# Nanobody mutations against a TACK group lipoate–protein ligase

The target was a lipoate–protein ligase from the TACK group, possibly a single domain of it.

Target sequence: MRRTSMGKTLKVEMTMNVSEGRIVNVTISGDFFAYPSETLEELELEIRGKTVEEALKIIDDYEGRVKLVGASLQDVKQLIQQAGREKPDRKSPA

Starting nanobody, numbered sequentially along the chain: QVQLQESGGGLVQAGGSLRLSCAASGNISGTSNEGWYRQAPGKEREFVAAISWDGETIYADSVKGRFTISRDNAKNTVYLQMNSLKPEDTAVYYCASGYRGYWGQGTQVTVSS

Modelled complex:
């Protein structure tokens, strides 16, 4: 299933502390919009220091707090889960 | 790569209307999601409205019912119809393509009381 076929590109860049299994930083970008815009930034800040599993639960709590067009929070969850399985420094072009 | 060109800004009296245009070039497939932000002097940039490639829209609460975003896919152009303008709508309006994506140079809208 190609996520980009509907909104072109959704990108998640994630840095992890591998020894602890915790997220250091995450940045979400792509061909979509979110309102309130600051709520998505709050999400990024809230998942710092969390495991991937904890982050997925936090994202679920945001479903009613931010509206997206061109992408979904479920897409973001899938990309974070995938990024948690990849090695560091695997990045899409910016 | 997407190039965005805004037009339609200007000076208008409170209660008046303006129509902003955002022409996109480069990727002209018509599959991009586009929107508008604004920034008033001394304030942070805020979201105004967005439209997805399939026509779904979002509006900030402060403009809902007064502003209408629309798209002409044949011209690869997005419009922001601004009605019932208030002095607090005074700002530079920026067209944007995507979240943390591409931005236009902005167009000034000034609403006098």
């Amino acid at each position: 299933m190609r996520r980009t076929s509907m909104g072109k590109t959704l990108k998640v860049e994630m840095t992890m502390n591998v020894s602890e299994g915790r997220i250091v930083n995450v940045t979400i970008s792509g061909d979509f919009f979110a309102y309130p815009s600051e709520t998505l930034e709050e999400l990024e800040l809230e998942i710092r220091g969390k495991t991937v599993e904890e982050a997925l639960k936090i994202i679920d709590d945001y479903e009613g707090r931010v509206k997206l067009v061109g992408a979904s929070l479920q897409d973001v969850k899938q990309l974070i889960q995938q990024a948690g399985r990849e090695k560091p420094d695997r990045k899409s072009p910016a | 790569q997407v190039q965005l060109q805004e037009s339609g800004g200007g000076l208008v009296q409170a209660g008046g209307s303006l129509r902003l245009s955002c022409a996109a070039s480069g990727n002209i497939s018509g599959t991009s999601n586009e929107g508008w932000y604004r920034q008033a002097p001394g304030k942070e940039r805020e979201f105004v409205a967005a439209i997805s490639w399939d026509g779904e829209t979002i509006y900030a609460d402060s403009v809902k019912g007064r502003f209408t975003i629309s798209r002409d896919n044949a011209k690869n152009t997005v419009y922001l119809q601004m009605n019932s303008l208030k002095p607090e709508d005074t700002a530079v309006y920026y067209c944007a393509s995507g979240y943390r994506g591409y931005w236009g140079q902005g167009t000034q809208v000034t609403v006098s009381s």

All structures and effects on binding described here were predicted computationally, and none was measured.

1. The CDR1 mutation Asn33Asp scored below the starting nanobody, which served as the initial template. Asn33 had hydrogen-bonded to both the side chain and backbone of target Asp31 and packed against target Phe33, whereas the variant could not be placed reliably on the target. Aspartate lacks the amide donor and would bring a negative charge close to Asp31, both plausible liabilities.

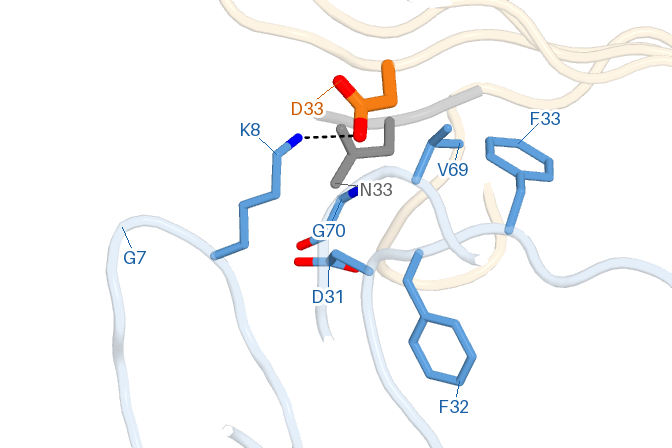
Asn33Asp near target Asp31 and Phe33, with the old side chain in gray, the new one in orange and target residues in blue. Here and below, any dashes link polar atoms that lie close in one sampled model; the text goes by what most predictions agree on, which may be fewer bonds.

2. Ser32Lys and Glu34Met, both in CDR1, together outperformed the template in silico. Ser32 had only grazed target Asp31, while Lys32 formed a backbone hydrogen bond to it. Met34, like the glutamate before it, made marginal contact with target Phe33. A more positive loop may suit the acidic Asp31, but the mutations were not tested separately. This variant became the template.

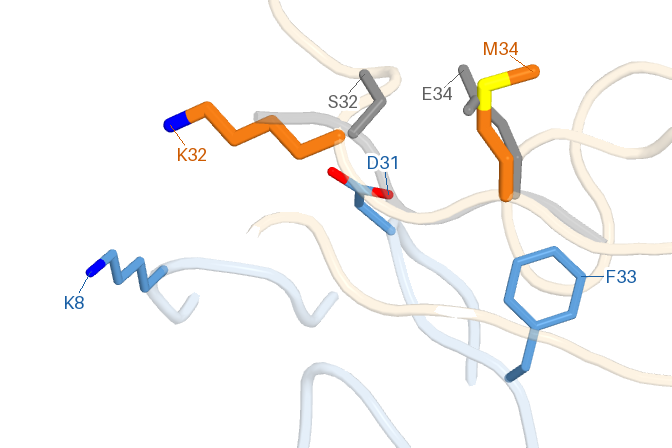
Ser32Lys and Glu34Met with target Lys8, Asp31 and Phe33.

3. Asn33Leu produced a large predicted loss. No dependable binding arrangement emerged for the variant. Leucine is close to asparagine in size but has no polar side-chain atoms, which suggested that filling the space could not substitute for hydrogen bonding to target Asp31.

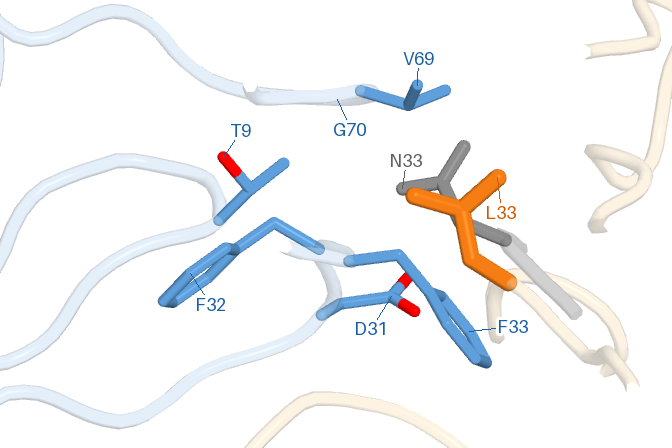
Asn33Leu with target Asp31, Phe32 and Phe33.

4. Predicted affinity decreased with Tyr99Val in CDR3. Tyr99 had formed backbone-to-backbone hydrogen bonds with target Gly30 and Phe32 and packed against Phe32 and Leu40. Valine kept the hydrogen bonds and the Phe32 contact but did not reach Leu40, while nanobody Arg100 gained packing on target Ser29. The small branched side chain probably covered this hydrophobic surface less fully than the ring.

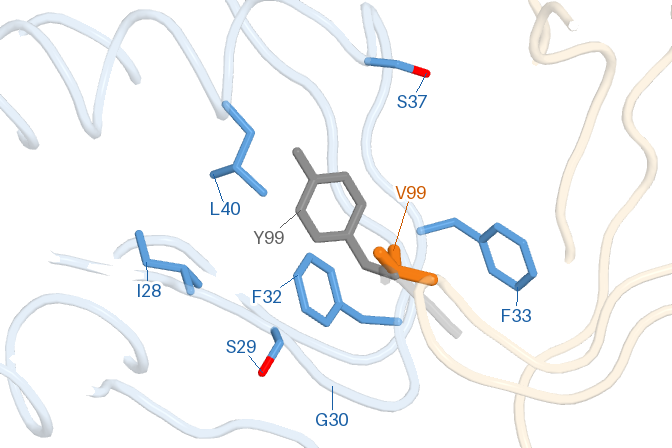
Tyr99Val with target Gly30, Phe32 and Leu40.

5. Gly98Lys, also in CDR3, underperformed the template in silico. Gly98 had lightly brushed the target segment from Gly30 to Phe33. Lysine packed against Gly30 and Asp31 but formed no salt bridge with the aspartate. Any side chain here may disturb the close approach that lets the neighboring Tyr99 pair with the target backbone.

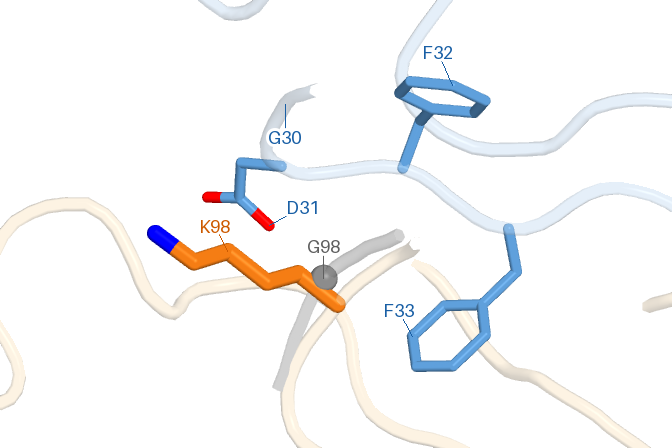
Gly98Lys beside target Gly30, Asp31, Phe32 and Phe33.

6. The Asn33Tyr variant scored below the template. Tyrosine kept the main-chain hydrogen bond to target Asp31 and extended its packing to Phe32, Val69 and Gly70, but the bonds made by the asparagine side chain disappeared. Nanobody Tyr99 also gained contacts with target Ile28, Ala34 and Ser37. Broader contact evidently did not make up for the amide, the feature also missing from the aspartate and leucine variants.

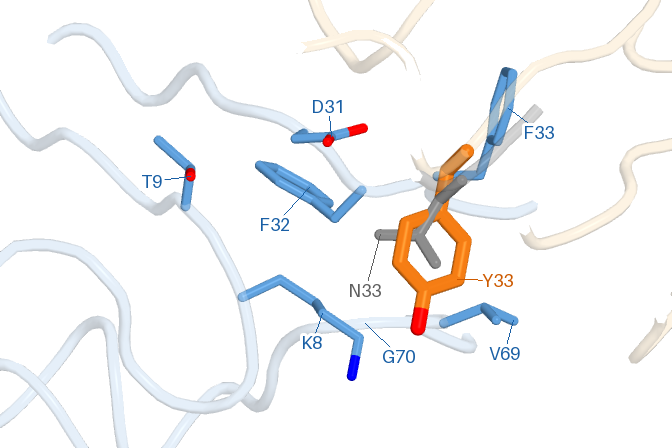
Asn33Tyr with target Asp31, Phe32, Phe33, Val69 and Gly70.

7. Gly98Phe sharply decreased predicted affinity. The variant had no well-defined position on the target. Since glycine had lain right alongside target Gly30 to Phe33, a bulky ring was probably difficult to accommodate without displacing CDR3.

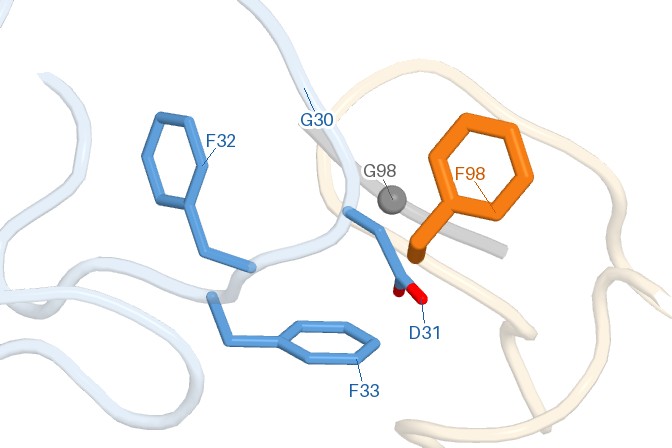
Gly98Phe beside target Gly30, Asp31, Phe32 and Phe33.

8. Combining Thr57Ser in CDR2 with Gly98Pro gave a predicted loss. Position 57 made only glancing contact with target Val69 in either form. Proline packed against target Asp31, Phe32 and Phe33, and nanobody Tyr99 gained contact with Asp31. However, nanobody Lys32 and Asn33 lost their main-chain hydrogen bonds to Asp31, and Glu56 no longer packed on Val69. A shift caused by the rigid proline would fit the other results at position 98, although a contribution from Ser57 could not be excluded.

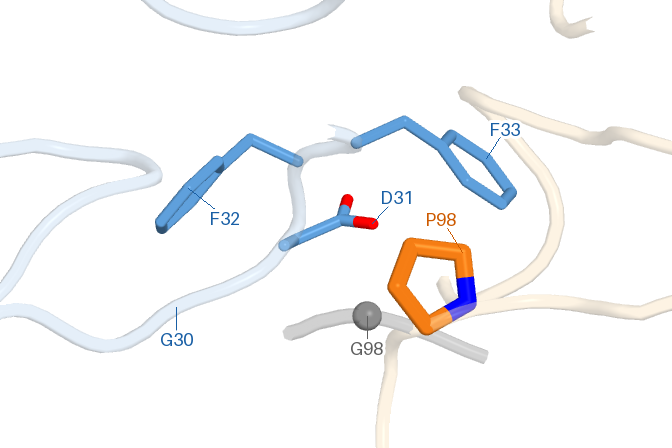
Gly98Pro, from the variant also carrying Thr57Ser, with target Gly30 to Phe33.

9. Lys32Asp with Tyr99Val underperformed in silico. Asp32 lost the backbone hydrogen bond to target Asp31 and only skimmed target Lys8. Nanobody Asn33 lost part of its hydrogen bonding to Asp31, and Glu56 lost contact with target Val69. Val99 retained the backbone pairing and packed on target Phe32 and Phe33, but not Leu40. Repulsion between the aspartates may have unsettled CDR1, but Tyr99Val had already been unfavorable alone, so the cost of Asp32 remained uncertain.

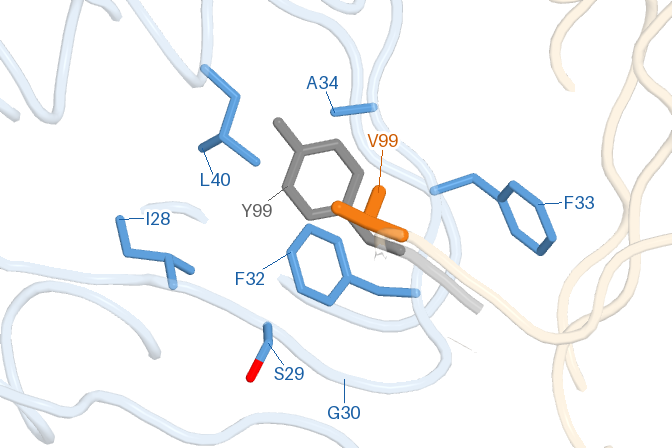
Tyr99Val, from the variant also carrying Lys32Asp, with target Gly30, Phe32, Phe33 and Leu40.

10. The CDR2 mutation Ile58Leu yielded a predicted gain. In the template, isoleucine packed against target Phe33, Ala34, Lys67 and Val69. Leucine kept Lys67 and Val69 and exchanged the others for Tyr35 and Leu68, while nanobody Asp61 gained packing on Tyr35. Branching farther from the backbone may fit this largely nonpolar strand surface better, although isoleucine had reached the same residues in the starting design, so the contacts were only a partial explanation. The mutation was added to the template.

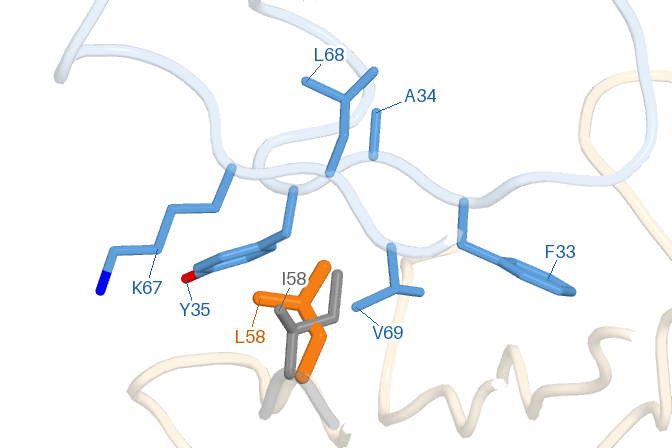
Ile58Leu with target Phe33, Ala34, Tyr35, Lys67, Leu68 and Val69.

11. Gly98Phe paired with Tyr99Leu scored far below the template. Phe98 packed against target Gly30 and Asp31, but Leu99 made no persistent contact, losing both the backbone pairing and the packing of tyrosine. Nanobody Lys32 also lost its hydrogen bond to Asp31, and Arg100 its packing on target Thr27. Gly98Phe alone had caused a large predicted loss, so the effect of leucine could not be separated out.

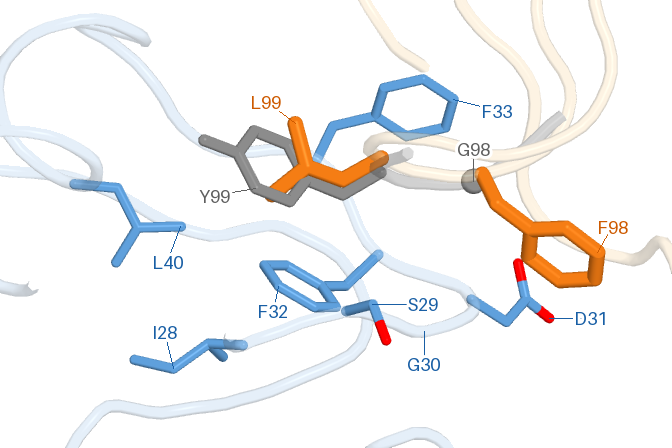
Gly98Phe and Tyr99Leu with target Gly30, Asp31, Phe32 and Leu40.

12. A large predicted loss followed Gly35Asn in CDR1 combined with Tyr99Ile. The modelled complex was too uncertain for contacts to be assigned. Nanobody Gly35 had lain at the edge of target Phe33, where asparagine may have crowded the ring, and isoleucine removed the aromatic group that had covered target Phe32 and Leu40. Either change or both could have been responsible.

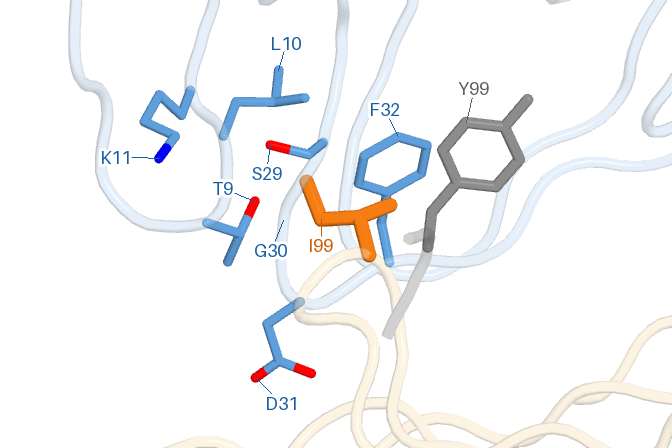
Tyr99Ile, from the variant also carrying Gly35Asn, superimposed on the template's pose with target Ser29, Gly30, Asp31 and Phe32.

13. Predicted affinity fell steeply with Met34Asp and the CDR2 mutation Ala50Ile. This variant also failed to settle into a credible complex. Ala50 had packed directly against target Phe33, and Met34 had been marginally in contact with it. Isoleucine may have taken up room needed by the ring, or aspartate may have disturbed CDR1 with its charge, but the paired change did not distinguish these possibilities.

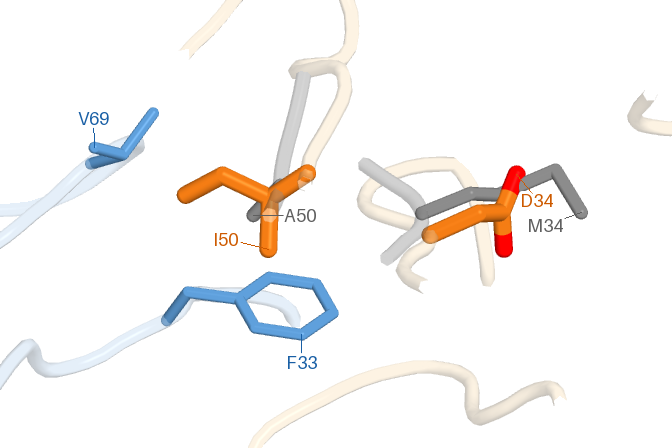
Met34Asp and Ala50Ile with target Phe33 and Val69.

14. Tyr99Val, retested alone on the template containing Leu58, again underperformed in silico. Valine kept the backbone pairing and this time contacted target Phe32, Phe33 and Leu40, while nanobody Ala96 lost its packing on Phe33. The loss of Leu40 contact therefore could not explain every valine result. More likely, the larger aromatic side chain filled the site better, even when valine reached the same residues.

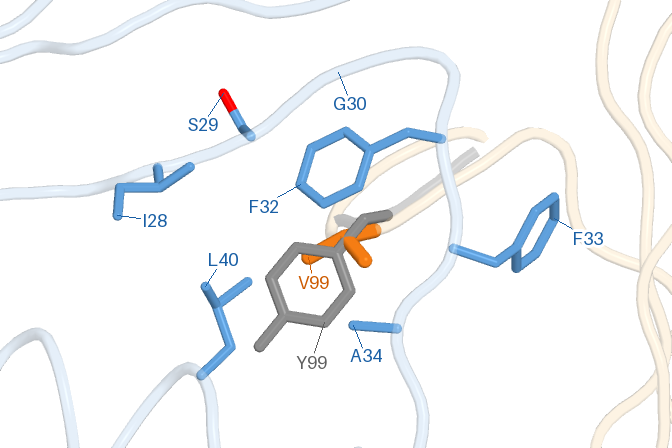
Tyr99Val with target Gly30, Phe32, Phe33 and Leu40.

15. With Ser52Thr in CDR2, predicted affinity increased. Serine had made no consistent target contact in the template, whereas threonine packed against target Val69. The added methyl group probably supplied a small hydrophobic surface for the valine while preserving the hydroxyl. The mutation was carried forward.

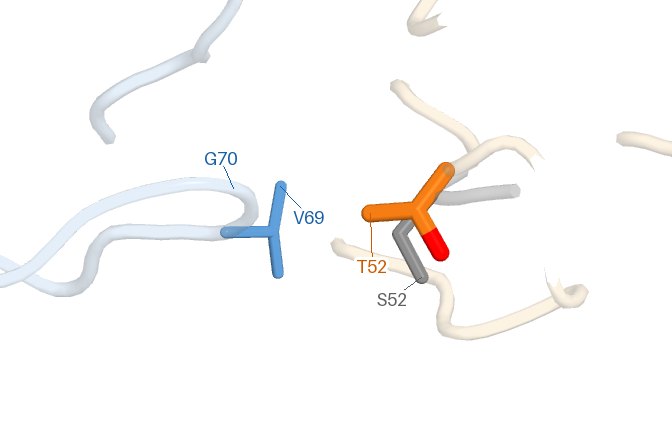
Ser52Thr with target Val69 and Gly70.

16. Met34Leu scored about level with the template. Both side chains made only slight contact with target Phe33, and nanobody Leu58 gained packing on target Ala34 without evident benefit. Position 34 appeared to tolerate either hydrophobic residue, and methionine was retained.

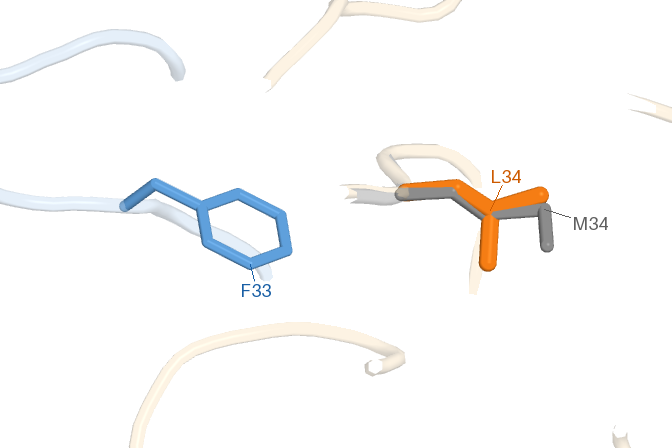
Met34Leu with target Phe33.

The best design overall carried Ser32Lys, Glu34Met, Ser52Thr and Ile58Leu. It scored far above the starting nanobody, and its interface was predicted with confidence.

Final sequence: QVQLQESGGGLVQAGGSLRLSCAASGNISGTKNMGWYRQAPGKEREFVAAITWDGETLYADSVKGRFTISRDNAKNTVYLQMNSLKPEDTAVYYCASGYRGYWGQGTQVTVSS

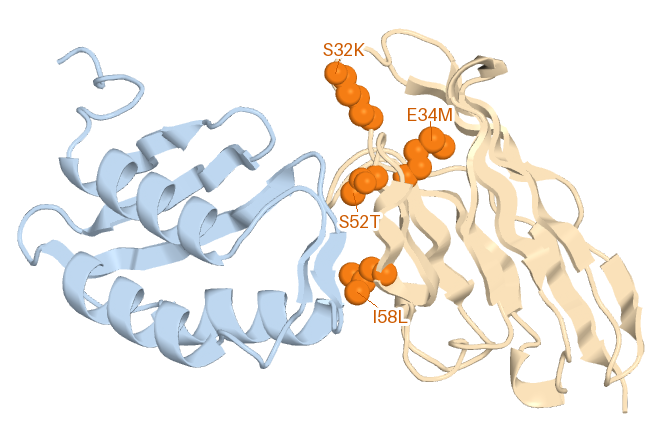
The final complex, with the target in pale blue, the nanobody in pale orange and side chains that differ from the start as orange spheres.

For this target, the predictions favored a binder that hydrogen-bonds to the Gly30–Phe32 segment and surrounds the adjacent Phe33. In CDR1, they favored asparagine at position 33 for bonding to target Asp31, with Lys32 and Met34 supported as a pair. In CDR3, they favored glycine at 98 and tyrosine at 99, which paired with the target backbone and covered Phe32 and Leu40. In CDR2, modest nonpolar surfaces from Thr52 and Leu58 suited target Val69, with Leu58 also reaching Tyr35 and Lys67.

Other modelled contacts were never tested by a single mutation. Nanobody Tyr37, Phe47, Ala50 and Ala96 enclosed target Phe33, while Phe47, Ala60 and Asp61 engaged target Tyr35. Nanobody Arg100 hydrogen-bonded to the backbone of target Ile28 and formed a salt bridge with Glu44.

The predictions disfavored replacing nanobody Asn33, adding a side chain at 98 and exchanging Tyr99 for an aliphatic residue. Acidic residues at 32 or 34 and larger residues at 35 or 50 also appeared unfavorable, though only in paired mutations. Additional contacts were no guarantee of a predicted gain, especially when they came at the expense of hydrogen bonds to target Asp31.